Side-chain changes in a minibinder against a RelE/ParE family toxin

The target was a bacterial RelE/ParE family toxin from a type II toxin-antitoxin system.

Target sequence: MRIFKTKWFAREASSHGISDDELYQAIQSALQGKVVDLGGGVYKKRLNKNRDRAIILTKSAGYWFYTFLYAKQDMANINHRELMGFRELAKHYANLSEEKTTVLVKSKELVEIYDDSKK

Starting binder sequence: NKRLRFFRALNSFARHFYRVAKAFAKKYGNDKDTKRDIRLAQIFLNEAKKYAKVAAKAGGVSKEDKEEMKRASDQPEKDLKALKAAQ

Backbone model:
Amino acid sequence: MRIFKTKWFAREASSHGISDDELYQAIQSALQGKVVDLGGGVYKKRLNKNRDRAIILTKSAGYWFYTFLYAKQDMANINHRELMGFRELAKHYANLSEEKTTVLVKSKELVEIYDDSKK
Amino acid sequence: NKRLRFFRALNSFARHFYRVAKAFAKKYGNDKDTKRDIRLAQIFLNEAKKYAKVAAKAGGVSKEDKEEMKRASDQPEKDLKALKAAQ
Repeated sequence: MRIFKTKWFAREASSHGISDDELYQAIQSALQGKVVDLGGGVYKKRLNKNRDRAIILTKSAGYWFYTFLYAKQDMANINHRELMGFRELAKHYANLSEEKTTVLVKSKELVEIYDDSKK
Repeated sequence: NKRLRFFRALNSFARHFYRVAKAFAKKYGNDKDTKRDIRLAQIFLNEAKKYAKVAAKAGGVSKEDKEEMKRASDQPEKDLKALKAAQ
């Protein structure tokens, strides 16, 4: 299992006091079904004692991308146009080669939180 | 102001995809992933602009913040148009 966050998400998570350990535990909780499935590989997950919401994308078995963070008090739900955009992103990540994923990590546009293969 | 925060978030997200698209274009040319990242940048920039428009009408946003929102969205639009033209 591999977990990533975008550069922007990393900054926002830090400012909200959300650690990488919480992000890891949230994926474990999501695997147990404690997540809202928005369709098209897009998920909404509660974070920070239910104060925040994360938009998480999946690419087939075992790849997870934290992409967007917002406060519950600021927004009840993302709108339809935003959801369509996140579905396009999920499709993009699903088709992204390992080489291109590595390019994004090396350029710091993605930050790898967890890589189970490195045990 | 929550609308201003949403504008900043979406605008930053659009810039992320612009940078990714630019990096892919440089290394791989105008392949399918470059095209998709350009499209994603435009989608989120358009959404950010919508929040700026709503925020400008709603009040609670200073004249200074309105000017920031305009500057912050104009440059990414210009950059994205230039990137598209280069492809």

All structures and outcomes described here were predicted by computation, and none was measured.

1. The first variant combined the binder changes D31P and F44R, and predicted affinity fell sharply. In the starting design, loop residue D31 formed a salt bridge with target K100, and F44 in helix 2 lay against target G85 and F86. The variant could not be placed reliably on the target. Either the lost charge pair or a new charge in a nonpolar patch could have been responsible, and the start remained the working design.

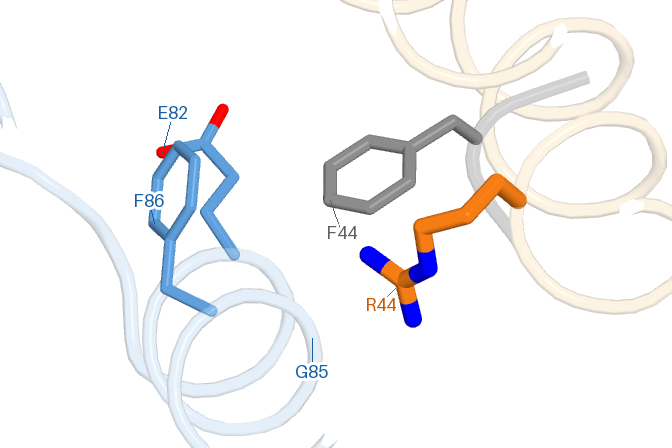
F44R beside target E82, G85 and F86, with the old side chain gray, the new one orange and target residues blue. Here and below, any dashes link polar atoms that lie close in one sampled model; a bond that most other predictions lack is treated as absent in the text.

2. K2T, at the beginning of helix 1, left predicted affinity about level. Threonine touched target D74 as lysine had, suggesting that this contact did not require a positive charge. The change was not kept.

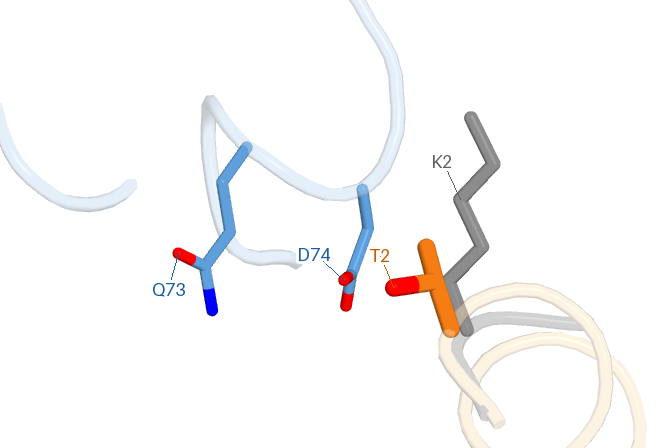
K2T with target Q73 and D74.

3. With K2Y, predicted affinity was again essentially unchanged. The aromatic ring rested against target D74 without finding another partner, so lysine stayed.

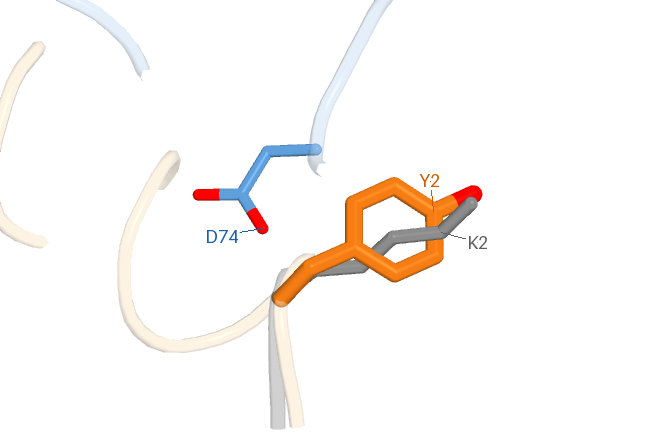
K2Y next to target D74.

4. Y28Q, late in helix 1, caused a large fall in predicted affinity. Tyrosine had hydrogen-bonded to target E99 while lying against E99 and K100. With glutamine, no dependable binding arrangement emerged. Glutamine can also form hydrogen bonds, so the missing ring may have mattered. Tyrosine was retained.

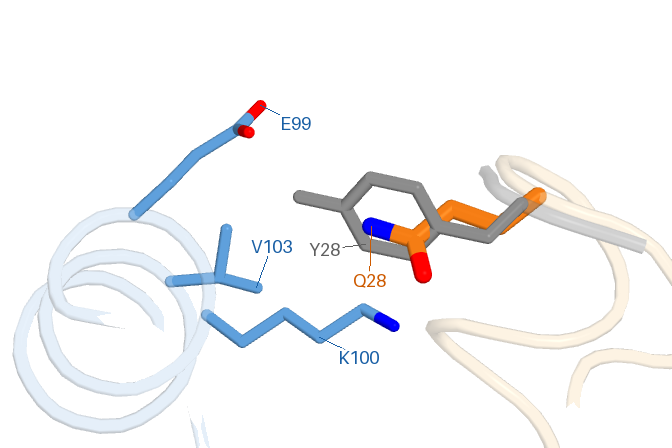
Y28Q overlaid on the earlier design's pose, with target E99, K100 and V103.

5. Predicted affinity fell with F44T, which was discarded. Phenylalanine had covered target G85 and F86, whereas threonine made no consistent contact. Glycine leaves an open patch on a helix surface, and a large ring probably filled that space in a way that a short side chain could not.

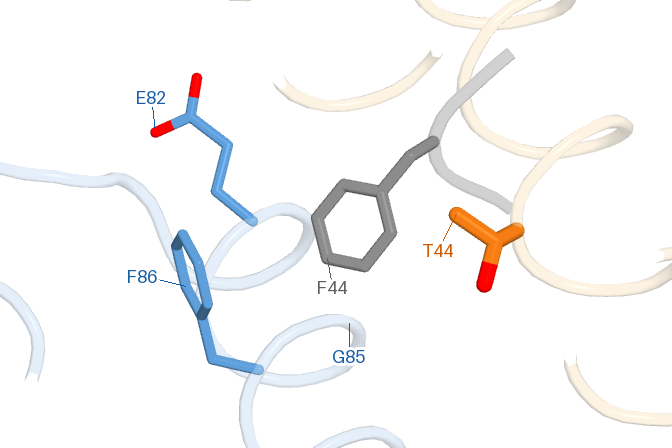
F44T with target E82, G85 and F86.

6. D31N lowered predicted affinity steeply. Asparagine resembles aspartate in shape but is neutral, and the salt bridge to target K100 disappeared. Nearby, binder D33 and D37 lost their packing against target H92, and D33 also left target L96. The charge apparently helped to anchor the loop and the start of helix 2, and aspartate stayed.

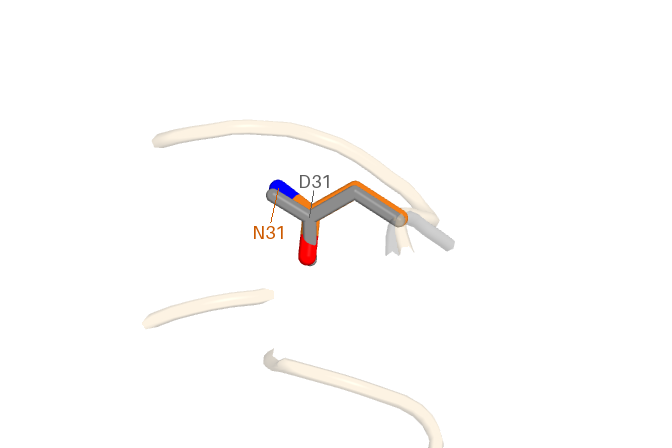
D31N with the old binder overlaid on the new pose and no target residue near enough to draw.

7. F13R and D33A were made together, and predicted affinity dropped far below that of the working design. F13 in helix 1 had contacted target T67 and F86. D33 in helix 2 had touched target H92 and L96 and formed a salt bridge with target K100. No reliable complex was predicted for the variant. Burying a charge and removing a charge pair are both plausible penalties, but their effects could not be separated. Neither change was kept.

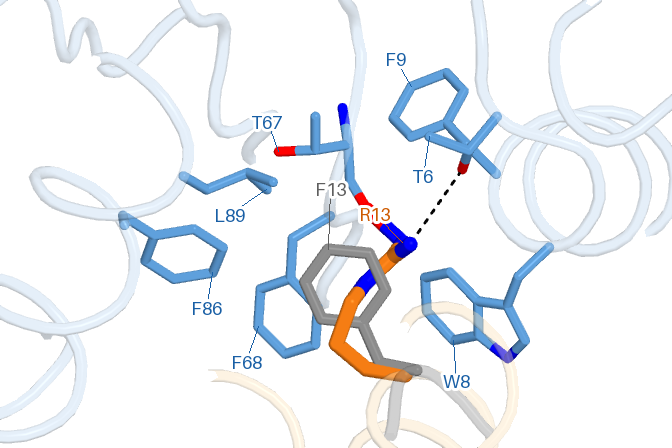
F13R among target residues including W8, T67, F68 and F86.

8. L40Q, in helix 2, brought a large drop in predicted affinity and was set aside. Leucine had nestled against target E88, L89 and H92, while glutamine only grazed E88. The binder shifted, and helix 1 lost some of its packing against target W8, F68 and E109. A polar amide seemed poorly suited to this spot.

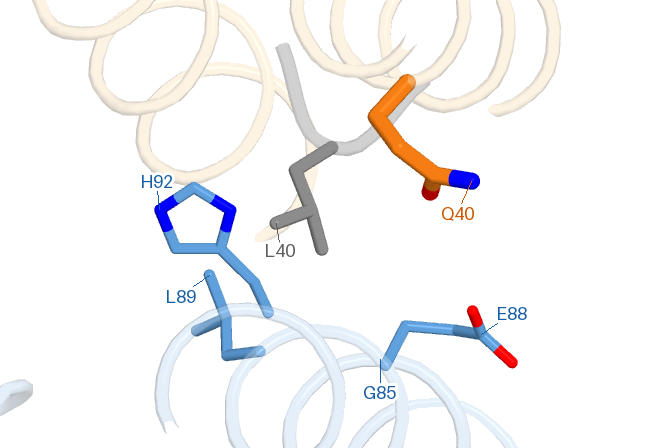
L40Q with target G85, E88, L89 and H92.

9. Predicted affinity fell heavily with Y28I. Where tyrosine had engaged target E99 and K100, the isoleucine variant had no trustworthy placement at all. Hydrophobicity alone appeared insufficient to replace a long aromatic side chain tipped with a hydroxyl, and the working design stood.

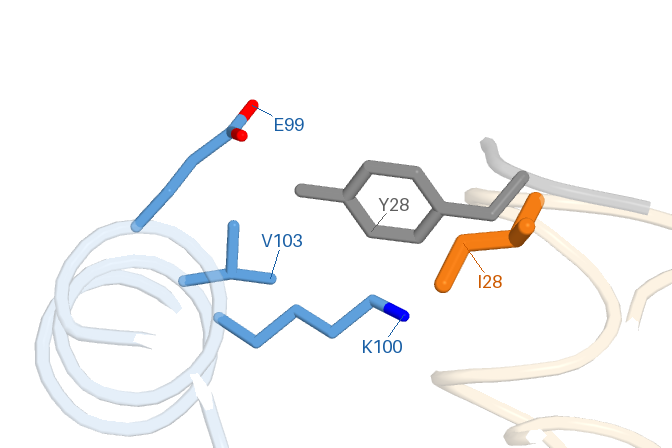
Y28I superimposed on the earlier design's pose, with target E99, K100 and V103.

10. R39K, in helix 2, raised predicted affinity. Arginine had scarcely reached target E88, but lysine settled against it and formed a salt bridge. Since both are positive, the gain probably came from a better geometric fit. It came even though binder E47 lost its salt bridge to target R81. This variant became the working design.

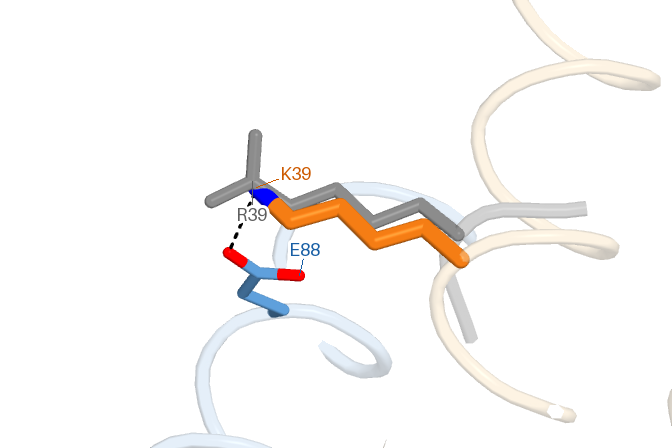
R39K beside target E88.

11. V20L, in helix 1, lowered predicted affinity and was not adopted. Leucine touched target L104 and E109 just as valine had, but binder Y28 lost its packing against target E99. The extra bulk may have disturbed that end of the helix, although the contacts at position 20 offered no explanation.

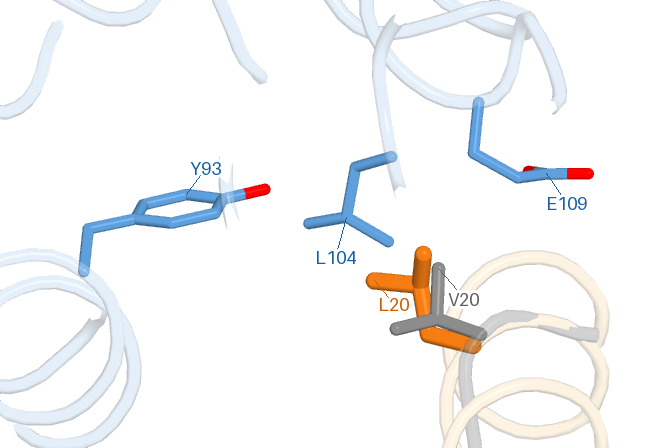
V20L with target Y93, L104 and E109.

12. With A9W in helix 1, predicted affinity fell sharply. Alanine had fitted against target W8 and F68. Tryptophan kept those partners, reached target F86 and hydrogen-bonded to the backbone of target T67. However, the binder moved, and its F6 came away from target Y70 and M75. The large ring probably gained its contacts by unseating the helix, and alanine was retained.

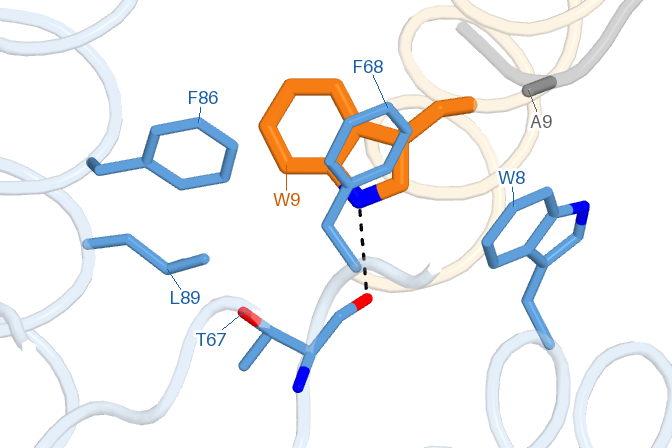
A9W among target W8, T67, F68, F86 and L89.

13. Predicted affinity rose with F6Y, in helix 1. Tyrosine preserved the ring's contacts with target F68, Y70 and M75 and added packing and a hydrogen bond with target E82. The hydroxyl likely helped by reaching a polar partner at the edge of a hydrophobic patch. Binder E47 also regained its salt bridge to target R81 while losing a hydrogen bond to target N79. F6Y joined R39K in the working design.

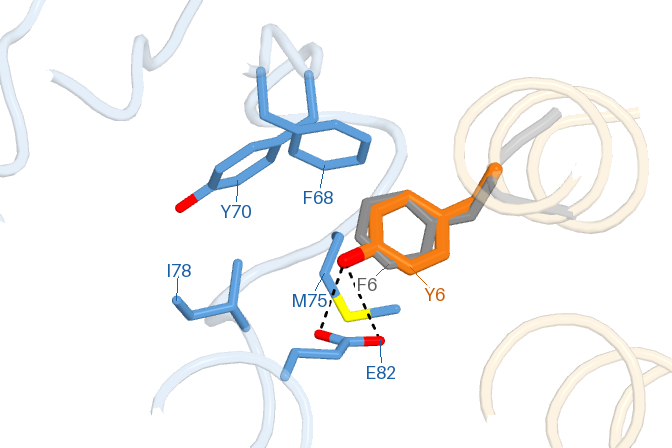
F6Y with target F68, Y70, M75, I78 and E82.

14. Y28V produced a steep fall in predicted affinity and was rejected. Valine did not hold tyrosine's contacts with target E99 and K100. Binder F24 and D33 also parted from target L96, and the salt bridge between binder K39 and target E88 broke. Taken with the glutamine and isoleucine variants, this suggested that the position depended on tyrosine's combination of reach, ring and hydroxyl.

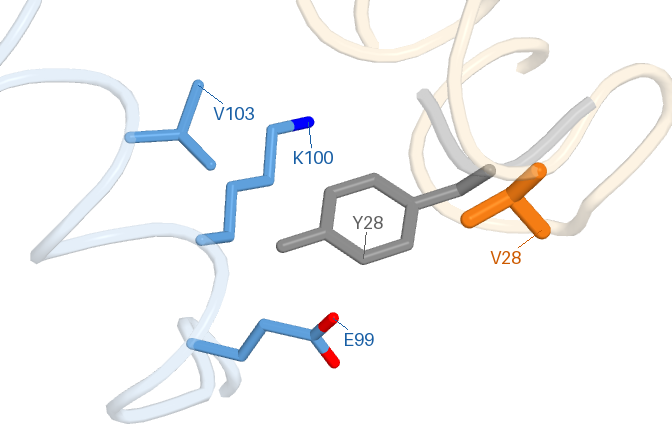
Y28V with target E99, K100 and V103.

15. L40H reduced predicted affinity greatly. Histidine still touched target E88, L89 and H92, so its immediate partners did not explain the result. Elsewhere, binder H16 lost its hydrogen bond to target E109, and binder K39 its salt bridge to target E88. As with glutamine, a more polar side chain of different shape may have seated the binder less well. Leucine stayed.

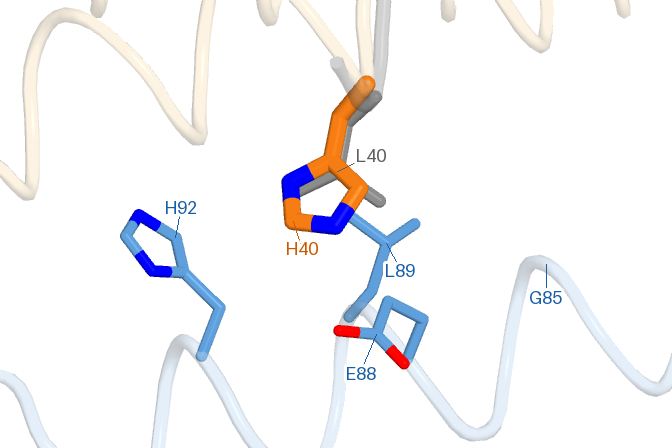
L40H beside target G85, E88, L89 and H92.

16. K2R gave a rise in predicted affinity. Arginine kept the contact with target D74 and added a hydrogen bond to its backbone, which lysine, threonine and tyrosine had not made. That bond plausibly accounted for the gain, and the change entered the working design.

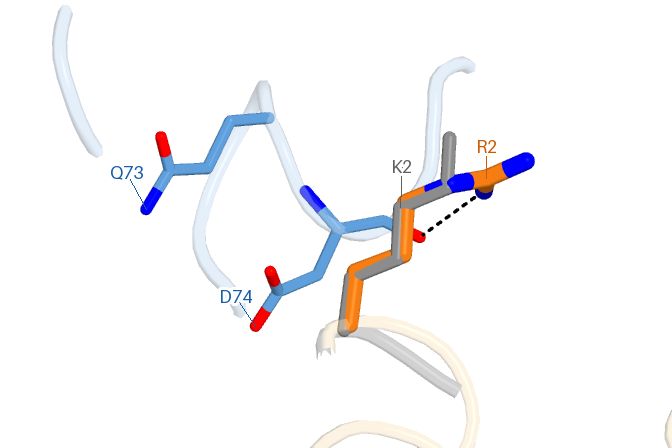
K2R with target Q73 and D74.

17. R2H was paired with R36S in helix 2, and predicted affinity rose. Histidine still touched target D74 but lacked arginine's backbone hydrogen bond, while serine maintained the contact from position 36 to target H92. Packing increased elsewhere, between binder H16 and target W8 and between binder K39 and target E88. The contacts of the changed residues did not explain the gain, and neither change could be credited alone. Both were kept.

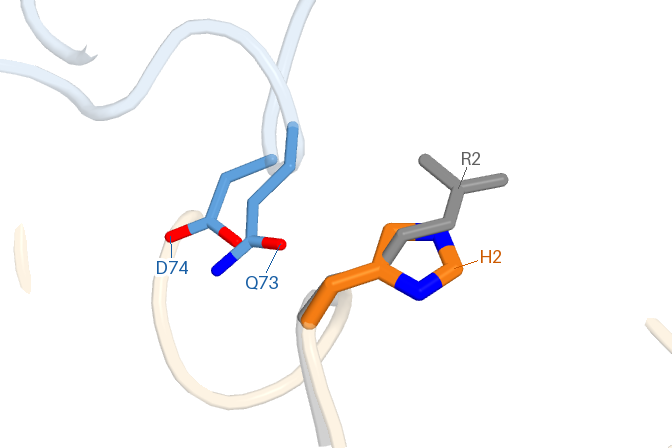
R2H with target Q73 and D74.

Variant 17 was the best design overall. It differed from the start by K2H, F6Y, R36S and R39K, its predicted affinity was far higher, and its interface was modelled with confidence.

Final binder sequence: NHRLRYFRALNSFARHFYRVAKAFAKKYGNDKDTKSDIKLAQIFLNEAKKYAKVAAKAGGVSKEDKEEMKRASDQPEKDLKALKAAQ

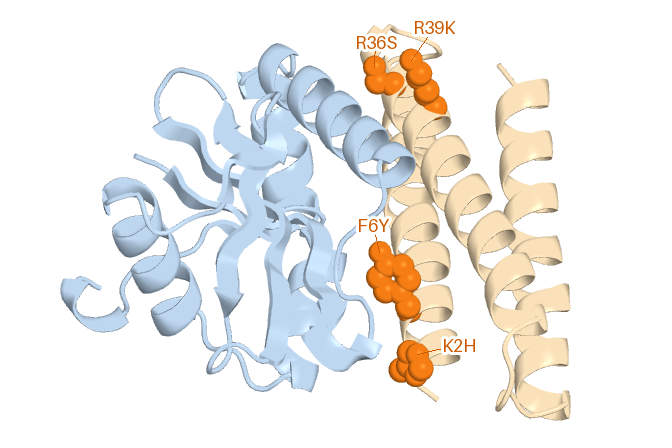
The whole final complex, with the target pale blue, the binder pale orange and side chains that differ from the start as orange spheres.

Against this target, the predictions favored a closely fitted nonpolar core spread across two binder helices. It included a small residue at position 9 against target W8 and F68, valine rather than leucine at 20, leucine at 40 against target L89 and H92, and phenylalanine at 44 over target G85 and F86. Binder F13 also lay in this core, although it was never changed alone.

Around the core, the predictions favored tyrosines at binder positions 6 and 28, hydrogen-bonded to target E82 and E99 respectively, along with aspartate at 31 facing target K100 and lysine at 39 facing target E88. Position 2 tolerated varied side chains, and the best design paired histidine there with serine at 36. The changes to avoid, judged by predicted affinity, were polar replacements in the core, extra bulk at 9 or 20, loss of the negative charge at 31, and replacement of Y28 by a smaller nonaromatic residue.